Scientist: A tyrosine, a couple of residues past a proline, sits in a helical site on this target, a bacterial DUF5678 domain-containing protein.

The target sequence is: MSLKDELEYFIQNQDELVKKYNGKVVVIKDKQVVGSFEKEAQAFIEMSKKFKPGTFAIYKCISGPQAYSITVNSTRLFA

The starting antibody Fv is: VH: QVQLVQSGAEVKKPGSSVKVSCKASGYTSTYTLINWVRQAPGQGLEWMGRVFPLKNAADYAEKFKKRVTITADKSTSTAYMELSSLRSEDTAVYYCARLDLLDYALDYWGQGTLVTVSS VL: EIVLTQSPDFQSVTPKEKVTITCSANSAVFAMYWYQQKPDQSPKLWVHGVNKRASGVPSRFSGSGSGTDFTLTINSLEAEDAATYYCHHGGSSPWTFGGGTKVEIK

In silico complex, binder last:
Amino acid sequence: MSLKDELEYFIQNQDELVKKYNGKVVVIKDKQVVGSFEKEAQAFIEMSKKFKPGTFAIYKCISGPQAYSITVNSTRLFA
Amino acid sequence: QVQLVQSGAEVKKPGSSVKVSCKASGYTSTYTLINWVRQAPGQGLEWMGRVFPLKNAADYAEKFKKRVTITADKSTSTAYMELSSLRSEDTAVYYCARLDLLDYALDYWGQGTLVTVSS
Amino acid sequence: EIVLTQSPDFQSVTPKEKVTITCSANSAVFAMYWYQQKPDQSPKLWVHGVNKRASGVPSRFSGSGSGTDFTLTINSLEAEDAATYYCHHGGSSPWTFGGGTKVEIK
């Protein structure tokens, strides 16, 4: 499972998401934000109660390409 | 087929700058980053930073942050790494490498560019 | 910053014998990557996502591990496997590499 749509959504909306969530973590599924959390681990634990790992993506709402590294790795490892 | 072709070797004096280019071809994905990694003679690999060409956004290793600038030109599919205030310990082979954000691996590397800093 | 410590620095191994290379991180990582580099060549992606061989990598190579401790294994060394192997994490910036393990044929 590639989570390509979730990656594209985050990249296209990154500036808006950074302004709205200011360093918090968002969970993206089906081209929409389905939750926000303070930390990646919290996001993974809580969203895994509702959705199967590998079907949602977790991104930290910070500027620049470092935002892509943390979230893509975590989600793909459990898919 | 994917290729990363770098500019040729350079000999530089201490205190000057060098700008290495990395031209990408053979793929059209917009979700890739270009990373820069260097290797001093007989030494290991050292990550310097990366650029996301789609947004021309970069991040850098703290060690290089004040001396390196990494940019991209989308129209030519070329990334650049410029290192200033060169010292002899900057003598190294400089590699560019593609990061595919979907597979999240440095799957293609350029041929390397030797930069020699000597008086 | 995540520091990766590879062990050993160097191995000279009889053909067909097993090679084990370790990579230890000073804090937990979710992914580990391995690169093969031969003299005067660019590194090549060898193993990604801890345990997934890159295209064209022989089945004698395997990656394993989790948390802070990761291993690259060559279960029966061939002559063409003589190279330096580097581990690399895909975690938070900055990205770092292990110091390398040079494998030679005895």

Numbering runs sequentially along each chain. How does the antibody meet that tyrosine?

Colleague: Heavy-chain F52, L101 and Y104 pack on it, target Y68, while light-chain F30 and A31 reach target L77. Every structure and binding outcome here is computed, and none is measured. We compare each variant with the reference, the best design so far.

Scientist: Is heavy-chain D103T with light-chain A31I and W95F worth synthesizing for tighter binding?

Colleague: Probably not; predicted binding looks unchanged. The heavy chain loses its salt bridge to target R76, which suggests it is dispensable. Light-chain I31 still meets target L77, and position 95 makes no steady contact either way.

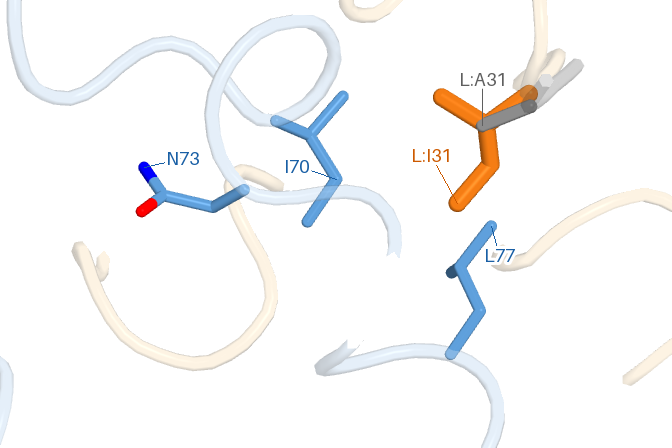
Light-chain A31I near target I70, N73 and L77, with the old side chain gray, the new orange and target residues blue. Throughout, dashed lines are the polar contacts of just the one model drawn; the text counts only contacts that most of the models share.

Scientist: Would I regret ordering heavy-chain A57T and D103T with light-chain F30K?

Colleague: Not really; modelled binding is unchanged. The same salt bridge goes, and heavy-chain T57 only grazes target P65. Light-chain K30 keeps target L77, perhaps through its aliphatic stem, but loses F78.

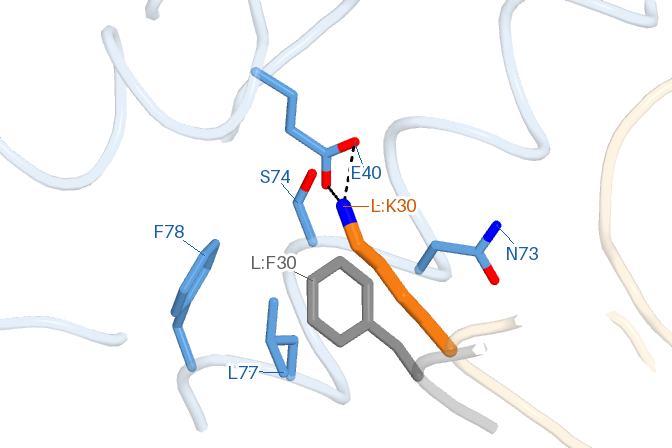
Light-chain F30K near target N73, L77 and F78.

Scientist: Give a verdict on heavy-chain A57I and A58I with light-chain A31L: tighter, looser or the same?

Colleague: The same, as predicted. The pose shifts, heavy-chain I57 packs on target P65, and light-chain residue 31 trades target L77 for S69. Heavy-chain I58 finds no steady partner.

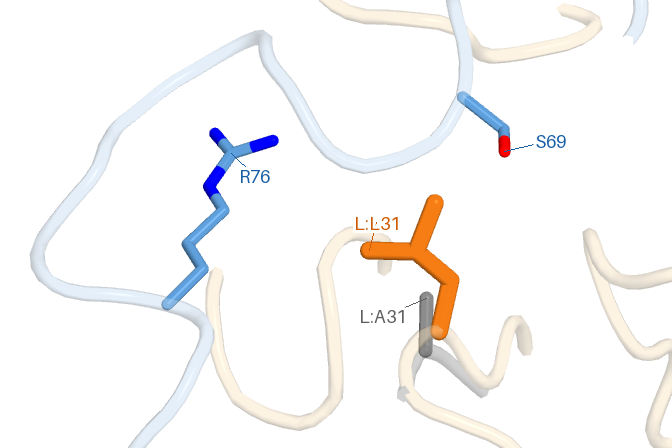
Light-chain A31L near target S69 and R76, with the old binder laid onto the new pose.

Scientist: Does heavy-chain F52L with light-chain Y33V and W95F push affinity up or down?

Colleague: Neither direction, the prediction suggests. The smaller heavy-chain L52 keeps target Y68 but loses I11. A new hydrogen bond from heavy-chain Y31 to target Q12 may compensate. Neither light-chain position makes steady contact.

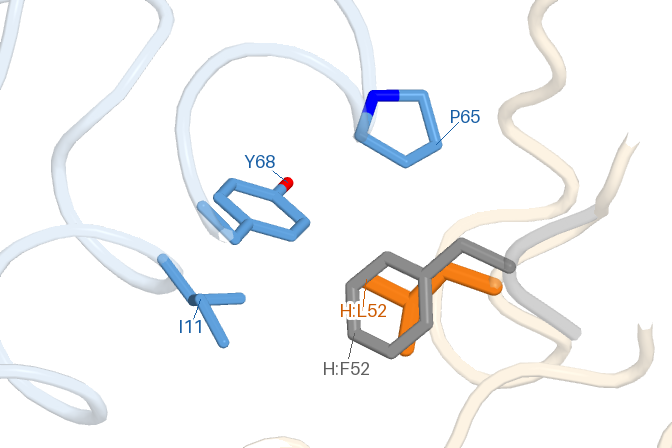
Heavy-chain F52L near target I11, P65 and Y68.

Scientist: Might heavy-chain L101I and L102Y with light-chain W95L bind more poorly?

Colleague: No; similar binding is expected. In CDR-H3, residue 101 moves from target Y68 to L7. Residue 102 keeps target K4 and L7, but swaps a backbone hydrogen bond to R76 for a bond to E8, apparently an even trade.

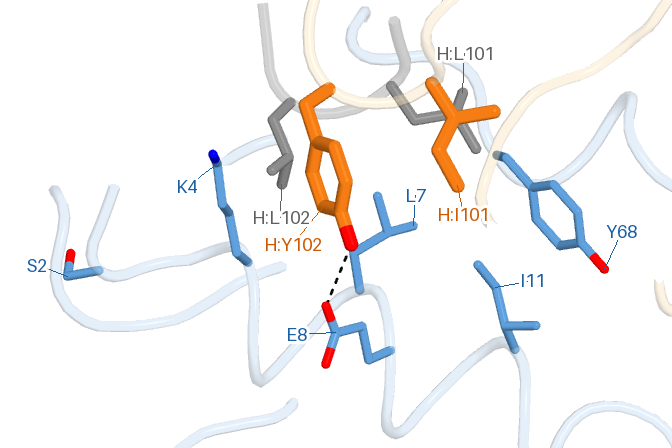
Heavy-chain L102Y and L101I near target K4, L7, E8 and Y68.

Scientist: Is heavy-chain Y104D with light-chain F30L and G91L worth making?

Colleague: Probably not; computed binding stays level. Heavy-chain residue 104 leaves target Y68 and S69 for the oppositely charged R76. Light-chain L30 moves to target A41 and F44, while light-chain L91 packs on target E40 and bonds through its backbone to S69.

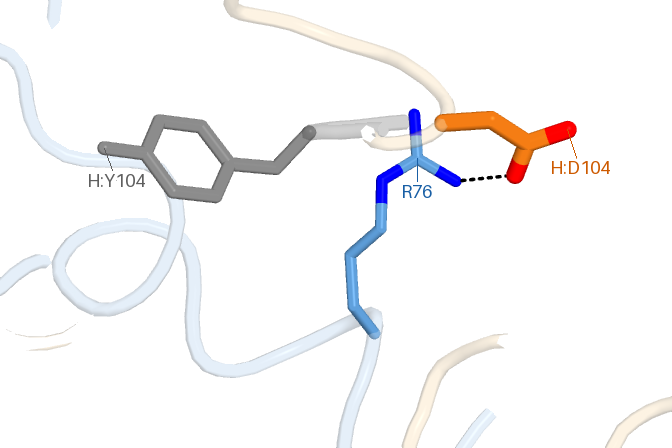
Heavy-chain Y104D near target R76, with the old binder laid onto the new pose.

Scientist: Would I regret light-chain S92Q?

Colleague: Not really; predicted binding is unchanged. This CDR-L3 serine has no steady partner, and the longer glutamine merely brushes target S69.

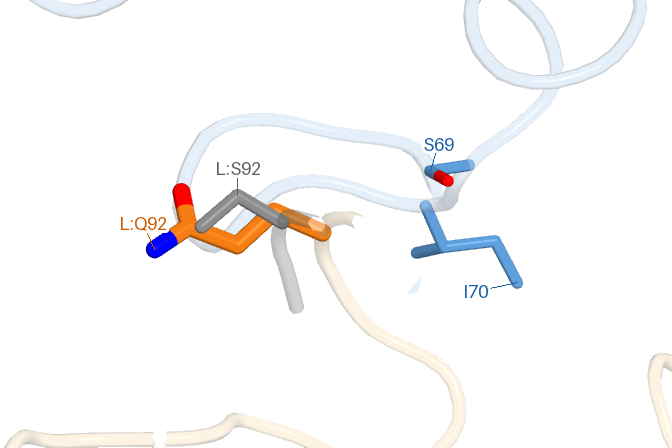
Light-chain S92Q near target S69 and I70.

Scientist: Your verdict on heavy-chain Y31F and A57P with light-chain Y33L?

Colleague: Much looser, by prediction, with no reliable pose. Heavy-chain Y31, which packs on target E8 and I11, loses its hydroxyl, and proline may constrain CDR-H2. I can't single out a cause.

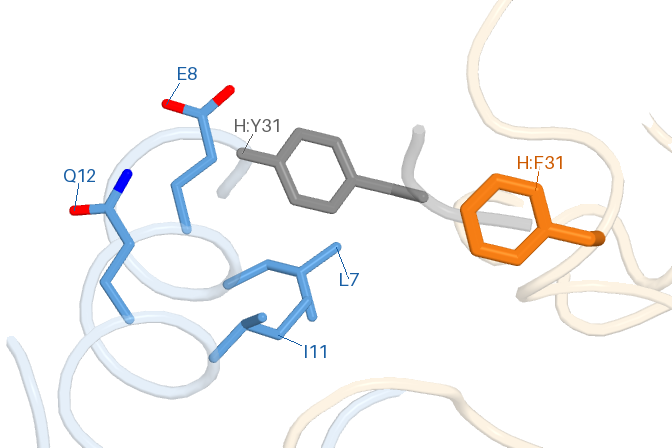
Heavy-chain Y31F near target E8 and I11, with the variant laid onto the reference pose.

Scientist: Does light-chain F30L alone push affinity up or down?

Colleague: Neither, in the model. Leucine meets target N73 instead of L77 and F78, so the aromatic ring seems optional in this reference.

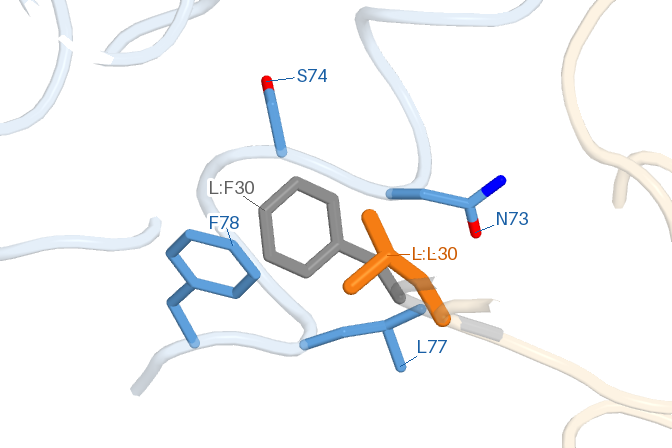
Light-chain F30L near target N73, L77 and F78.

Scientist: Might heavy-chain F52R and D103Y with light-chain Y33S bind more poorly?

Colleague: Yes, far poorer binding is expected, and the pose becomes uncertain. Arginine brings charge to where heavy-chain F52 meets hydrophobic target I11 and Y68. That is a plausible cost, though the other mutations could contribute.

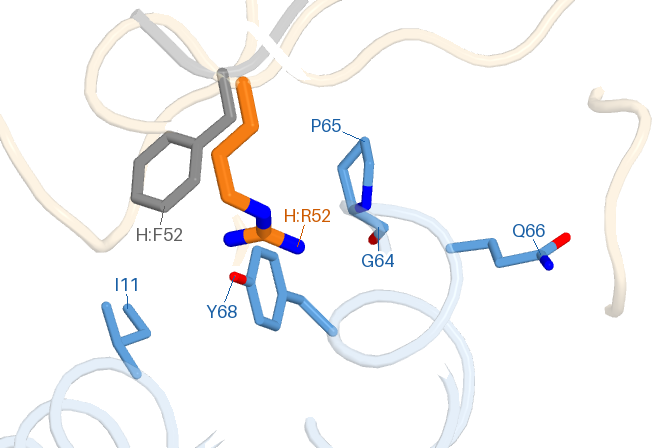
Heavy-chain F52R near target I11 and Y68, with the variant laid onto the reference pose.

Scientist: Is heavy-chain F52H worth synthesizing?

Colleague: Yes, likely; predicted binding improves, making it the new reference. Histidine keeps target I11 and eases off Y68. Heavy-chain Y31 shifts from target I11 toward K4 and L7, and heavy-chain R50 gains target P65. The benefit may come from those neighbors settling around a smaller ring.

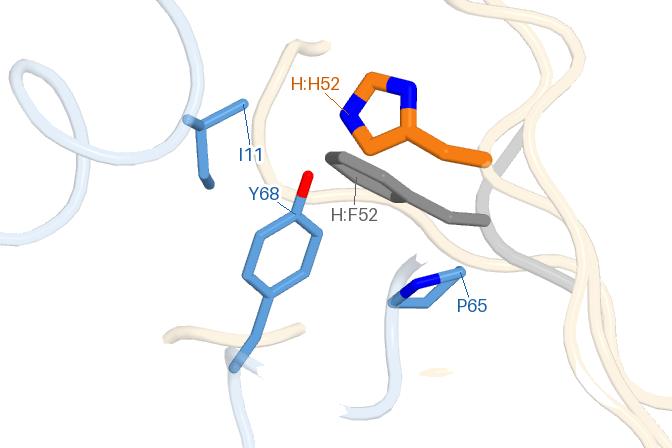
Heavy-chain F52H near target I11, P65 and Y68.

Scientist: Would I regret heavy-chain L33N and Y104F with light-chain S93A?

Colleague: Probably; predicted binding gets much worse, without a dependable pose. In the reference, heavy-chain L33 packs on target P65 and Y68, and heavy-chain Y104 hydrogen-bonds to target R76 and the Y68 backbone. Making that leucine polar or removing the tyrosine's hydroxyl could each hurt.

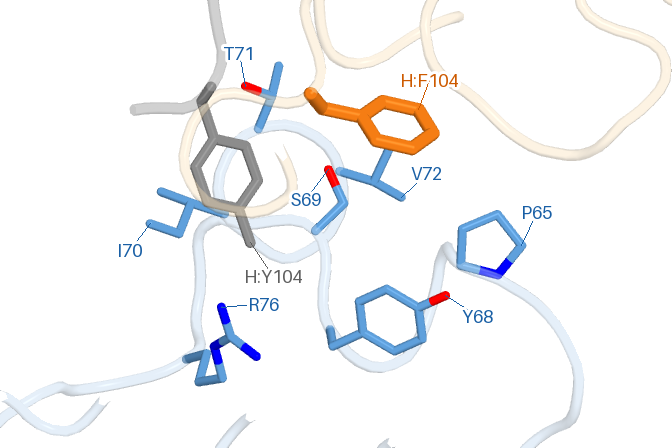
Heavy-chain Y104F near target Y68, S69, I70 and R76.

Scientist: And your verdict on heavy-chain A105I with light-chain A31L and S93D?

Colleague: Much tighter, the prediction says, so all three mutations enter the reference. Light-chain residue 31 goes from no steady contact to packing on target T71, L77 and F78, a largely hydrophobic patch suited to leucine. Light-chain residue 93 goes from grazing target Q66 to hydrogen-bonding with it. Heavy-chain I105 has no steady partner. The credit can't be divided, and A31L brings no gain in its earlier combination.

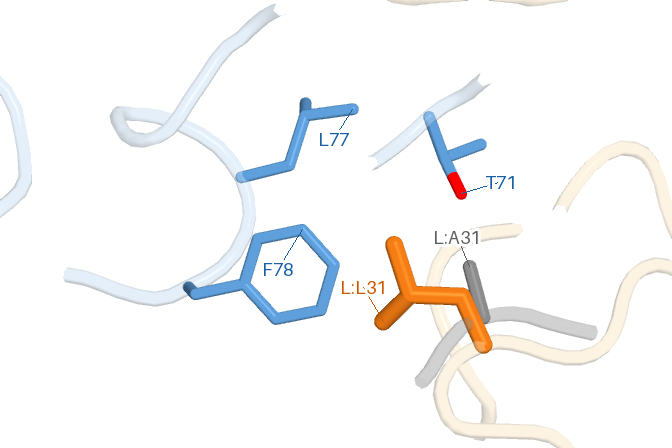
Light-chain A31L near target T71, L77 and F78, with the old binder laid onto the new pose.

Scientist: Does light-chain D93L push affinity up or down?

Colleague: Sharply down, in the model. Leucine cannot accept the hydrogen bond from target Q66 and finds no replacement contact. As the only mutation, it suggests that a polar partner matters here.

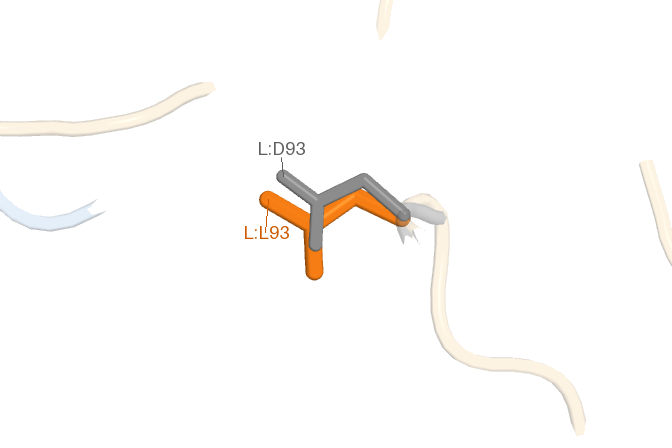
Light-chain D93L, with the old binder laid onto the new pose and no target residue close enough to draw.

Scientist: Might heavy-chain L33F with light-chain L31F and G90T bind more poorly?

Colleague: Yes, much poorer binding is expected, with no trustworthy pose. Both leucines already pack on the target, and light-chain G90 shares a backbone hydrogen bond with target T71. Every replacement is bulkier, so crowding is plausible, though I can't say where.

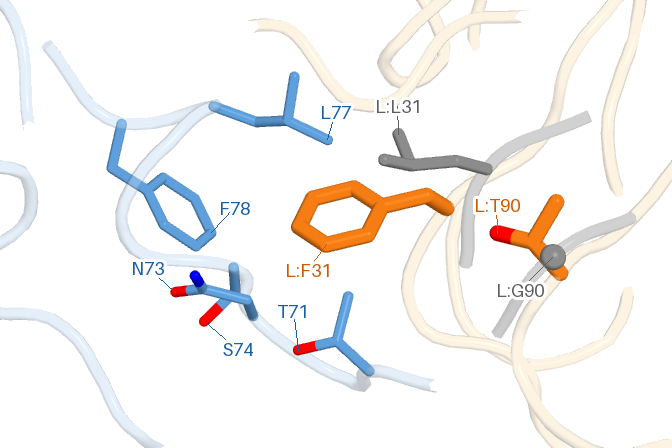
Light-chain L31F and G90T near target T71, L77 and F78.

Scientist: Is heavy-chain L33P and D59W with light-chain S92D worth making?

Colleague: No, it is predicted to bind far worse, and no pose is convincing. Heavy-chain D59 packs on target P65 and Q66 and bonds to the Q66 backbone, where tryptophan may not fit. Proline could also distort CDR-H1, so the cause stays open.

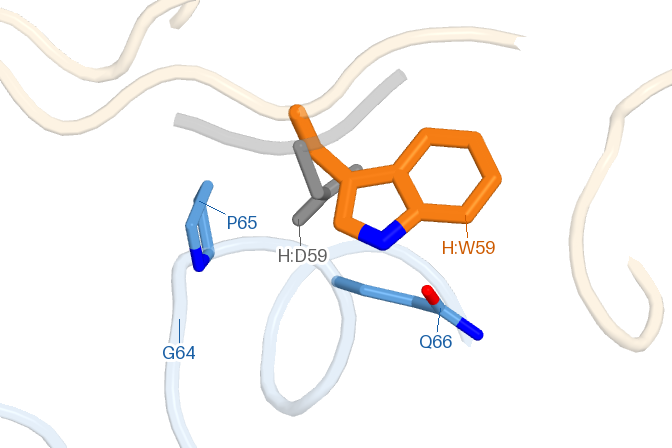
Heavy-chain D59W near target G64, P65 and Q66.

Scientist: Would I regret heavy-chain H52F, A57T and L106M?

Colleague: No, predicted binding improves, and this becomes the reference. Histidine now touches target Y68, whereas the restored phenylalanine spans I11, P65 and Y68. Heavy-chain Y31 regains target I11, T57 stays peripheral, and M106 has no steady contact. The preferred ring may depend on its surroundings, though the accompanying mutations could explain the gain.

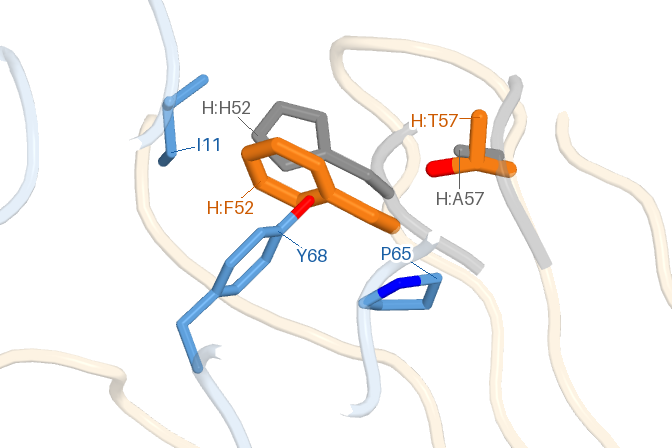
Heavy-chain H52F and A57T near target I11, P65 and Y68.

Scientist: Your verdict on heavy-chain T57I, D59F and L101I?

Colleague: Much looser, as modelled, and the pose shifts. Heavy-chain residue 59 abandons target P65 and Q66 for I11 and Q14, while residue 57 moves to target Q12. Heavy-chain I101 keeps target Y68, but heavy-chain L33 and R50 lose target S69. Removing the aspartate's hydrogen bond may unseat the interface, though that mutation isn't isolated.

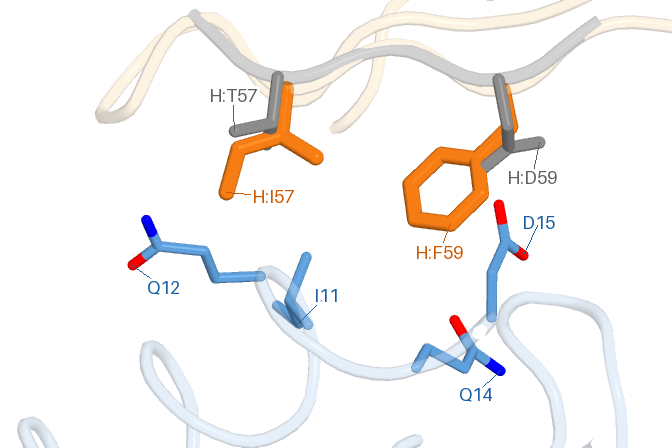
Heavy-chain D59F and T57I near target I11, Q12 and Q14, with the old binder laid onto the new pose.

Scientist: Which design comes out best overall?

Colleague: The one carrying heavy-chain A57T, A105I and L106M with light-chain A31L and S93D. It has a confidently modelled interface and is predicted to bind far better than the start.

Its sequence is: VH: QVQLVQSGAEVKKPGSSVKVSCKASGYTSTYTLINWVRQAPGQGLEWMGRVFPLKNTADYAEKFKKRVTITADKSTSTAYMELSSLRSEDTAVYYCARLDLLDYIMDYWGQGTLVTVSS VL: EIVLTQSPDFQSVTPKEKVTITCSANSAVFLMYWYQQKPDQSPKLWVHGVNKRASGVPSRFSGSGSGTDFTLTINSLEAEDAATYYCHHGGSDPWTFGGGTKVEIK

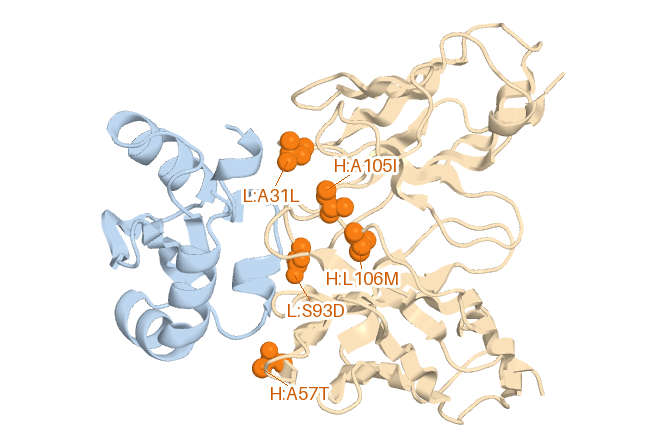
The final complex, with the target pale blue, the binder pale orange and side chains that differ from the start as orange spheres.

Scientist: So what does this target want from a binder?

Colleague: The predictions favor hydrophobic packing flanked by polar contacts. On the heavy chain, that means Y31 along target K4, L7, E8 and I11, a ring at 52 near target I11 and Y68, and Y104 across target Y68 to T71. Heavy-chain L33 and R50 hold target S69. On the light chain, they favor leucine at 31 against target L77 and F78, and glycine at 90 beside target T71.

Target Q66 appears to want polar partners: aspartates at heavy-chain 59 and light-chain 93. The latter has single-mutation support, although the final model shows it packing rather than hydrogen-bonding. The starting salt bridge to target R76 looks optional.

Avoid leucine at light-chain 93. On weaker evidence from combined mutations, also avoid aromatics at heavy-chain 59, arginine at heavy-chain 52, replacing heavy-chain L33, and extra bulk at light-chain 31 and 90.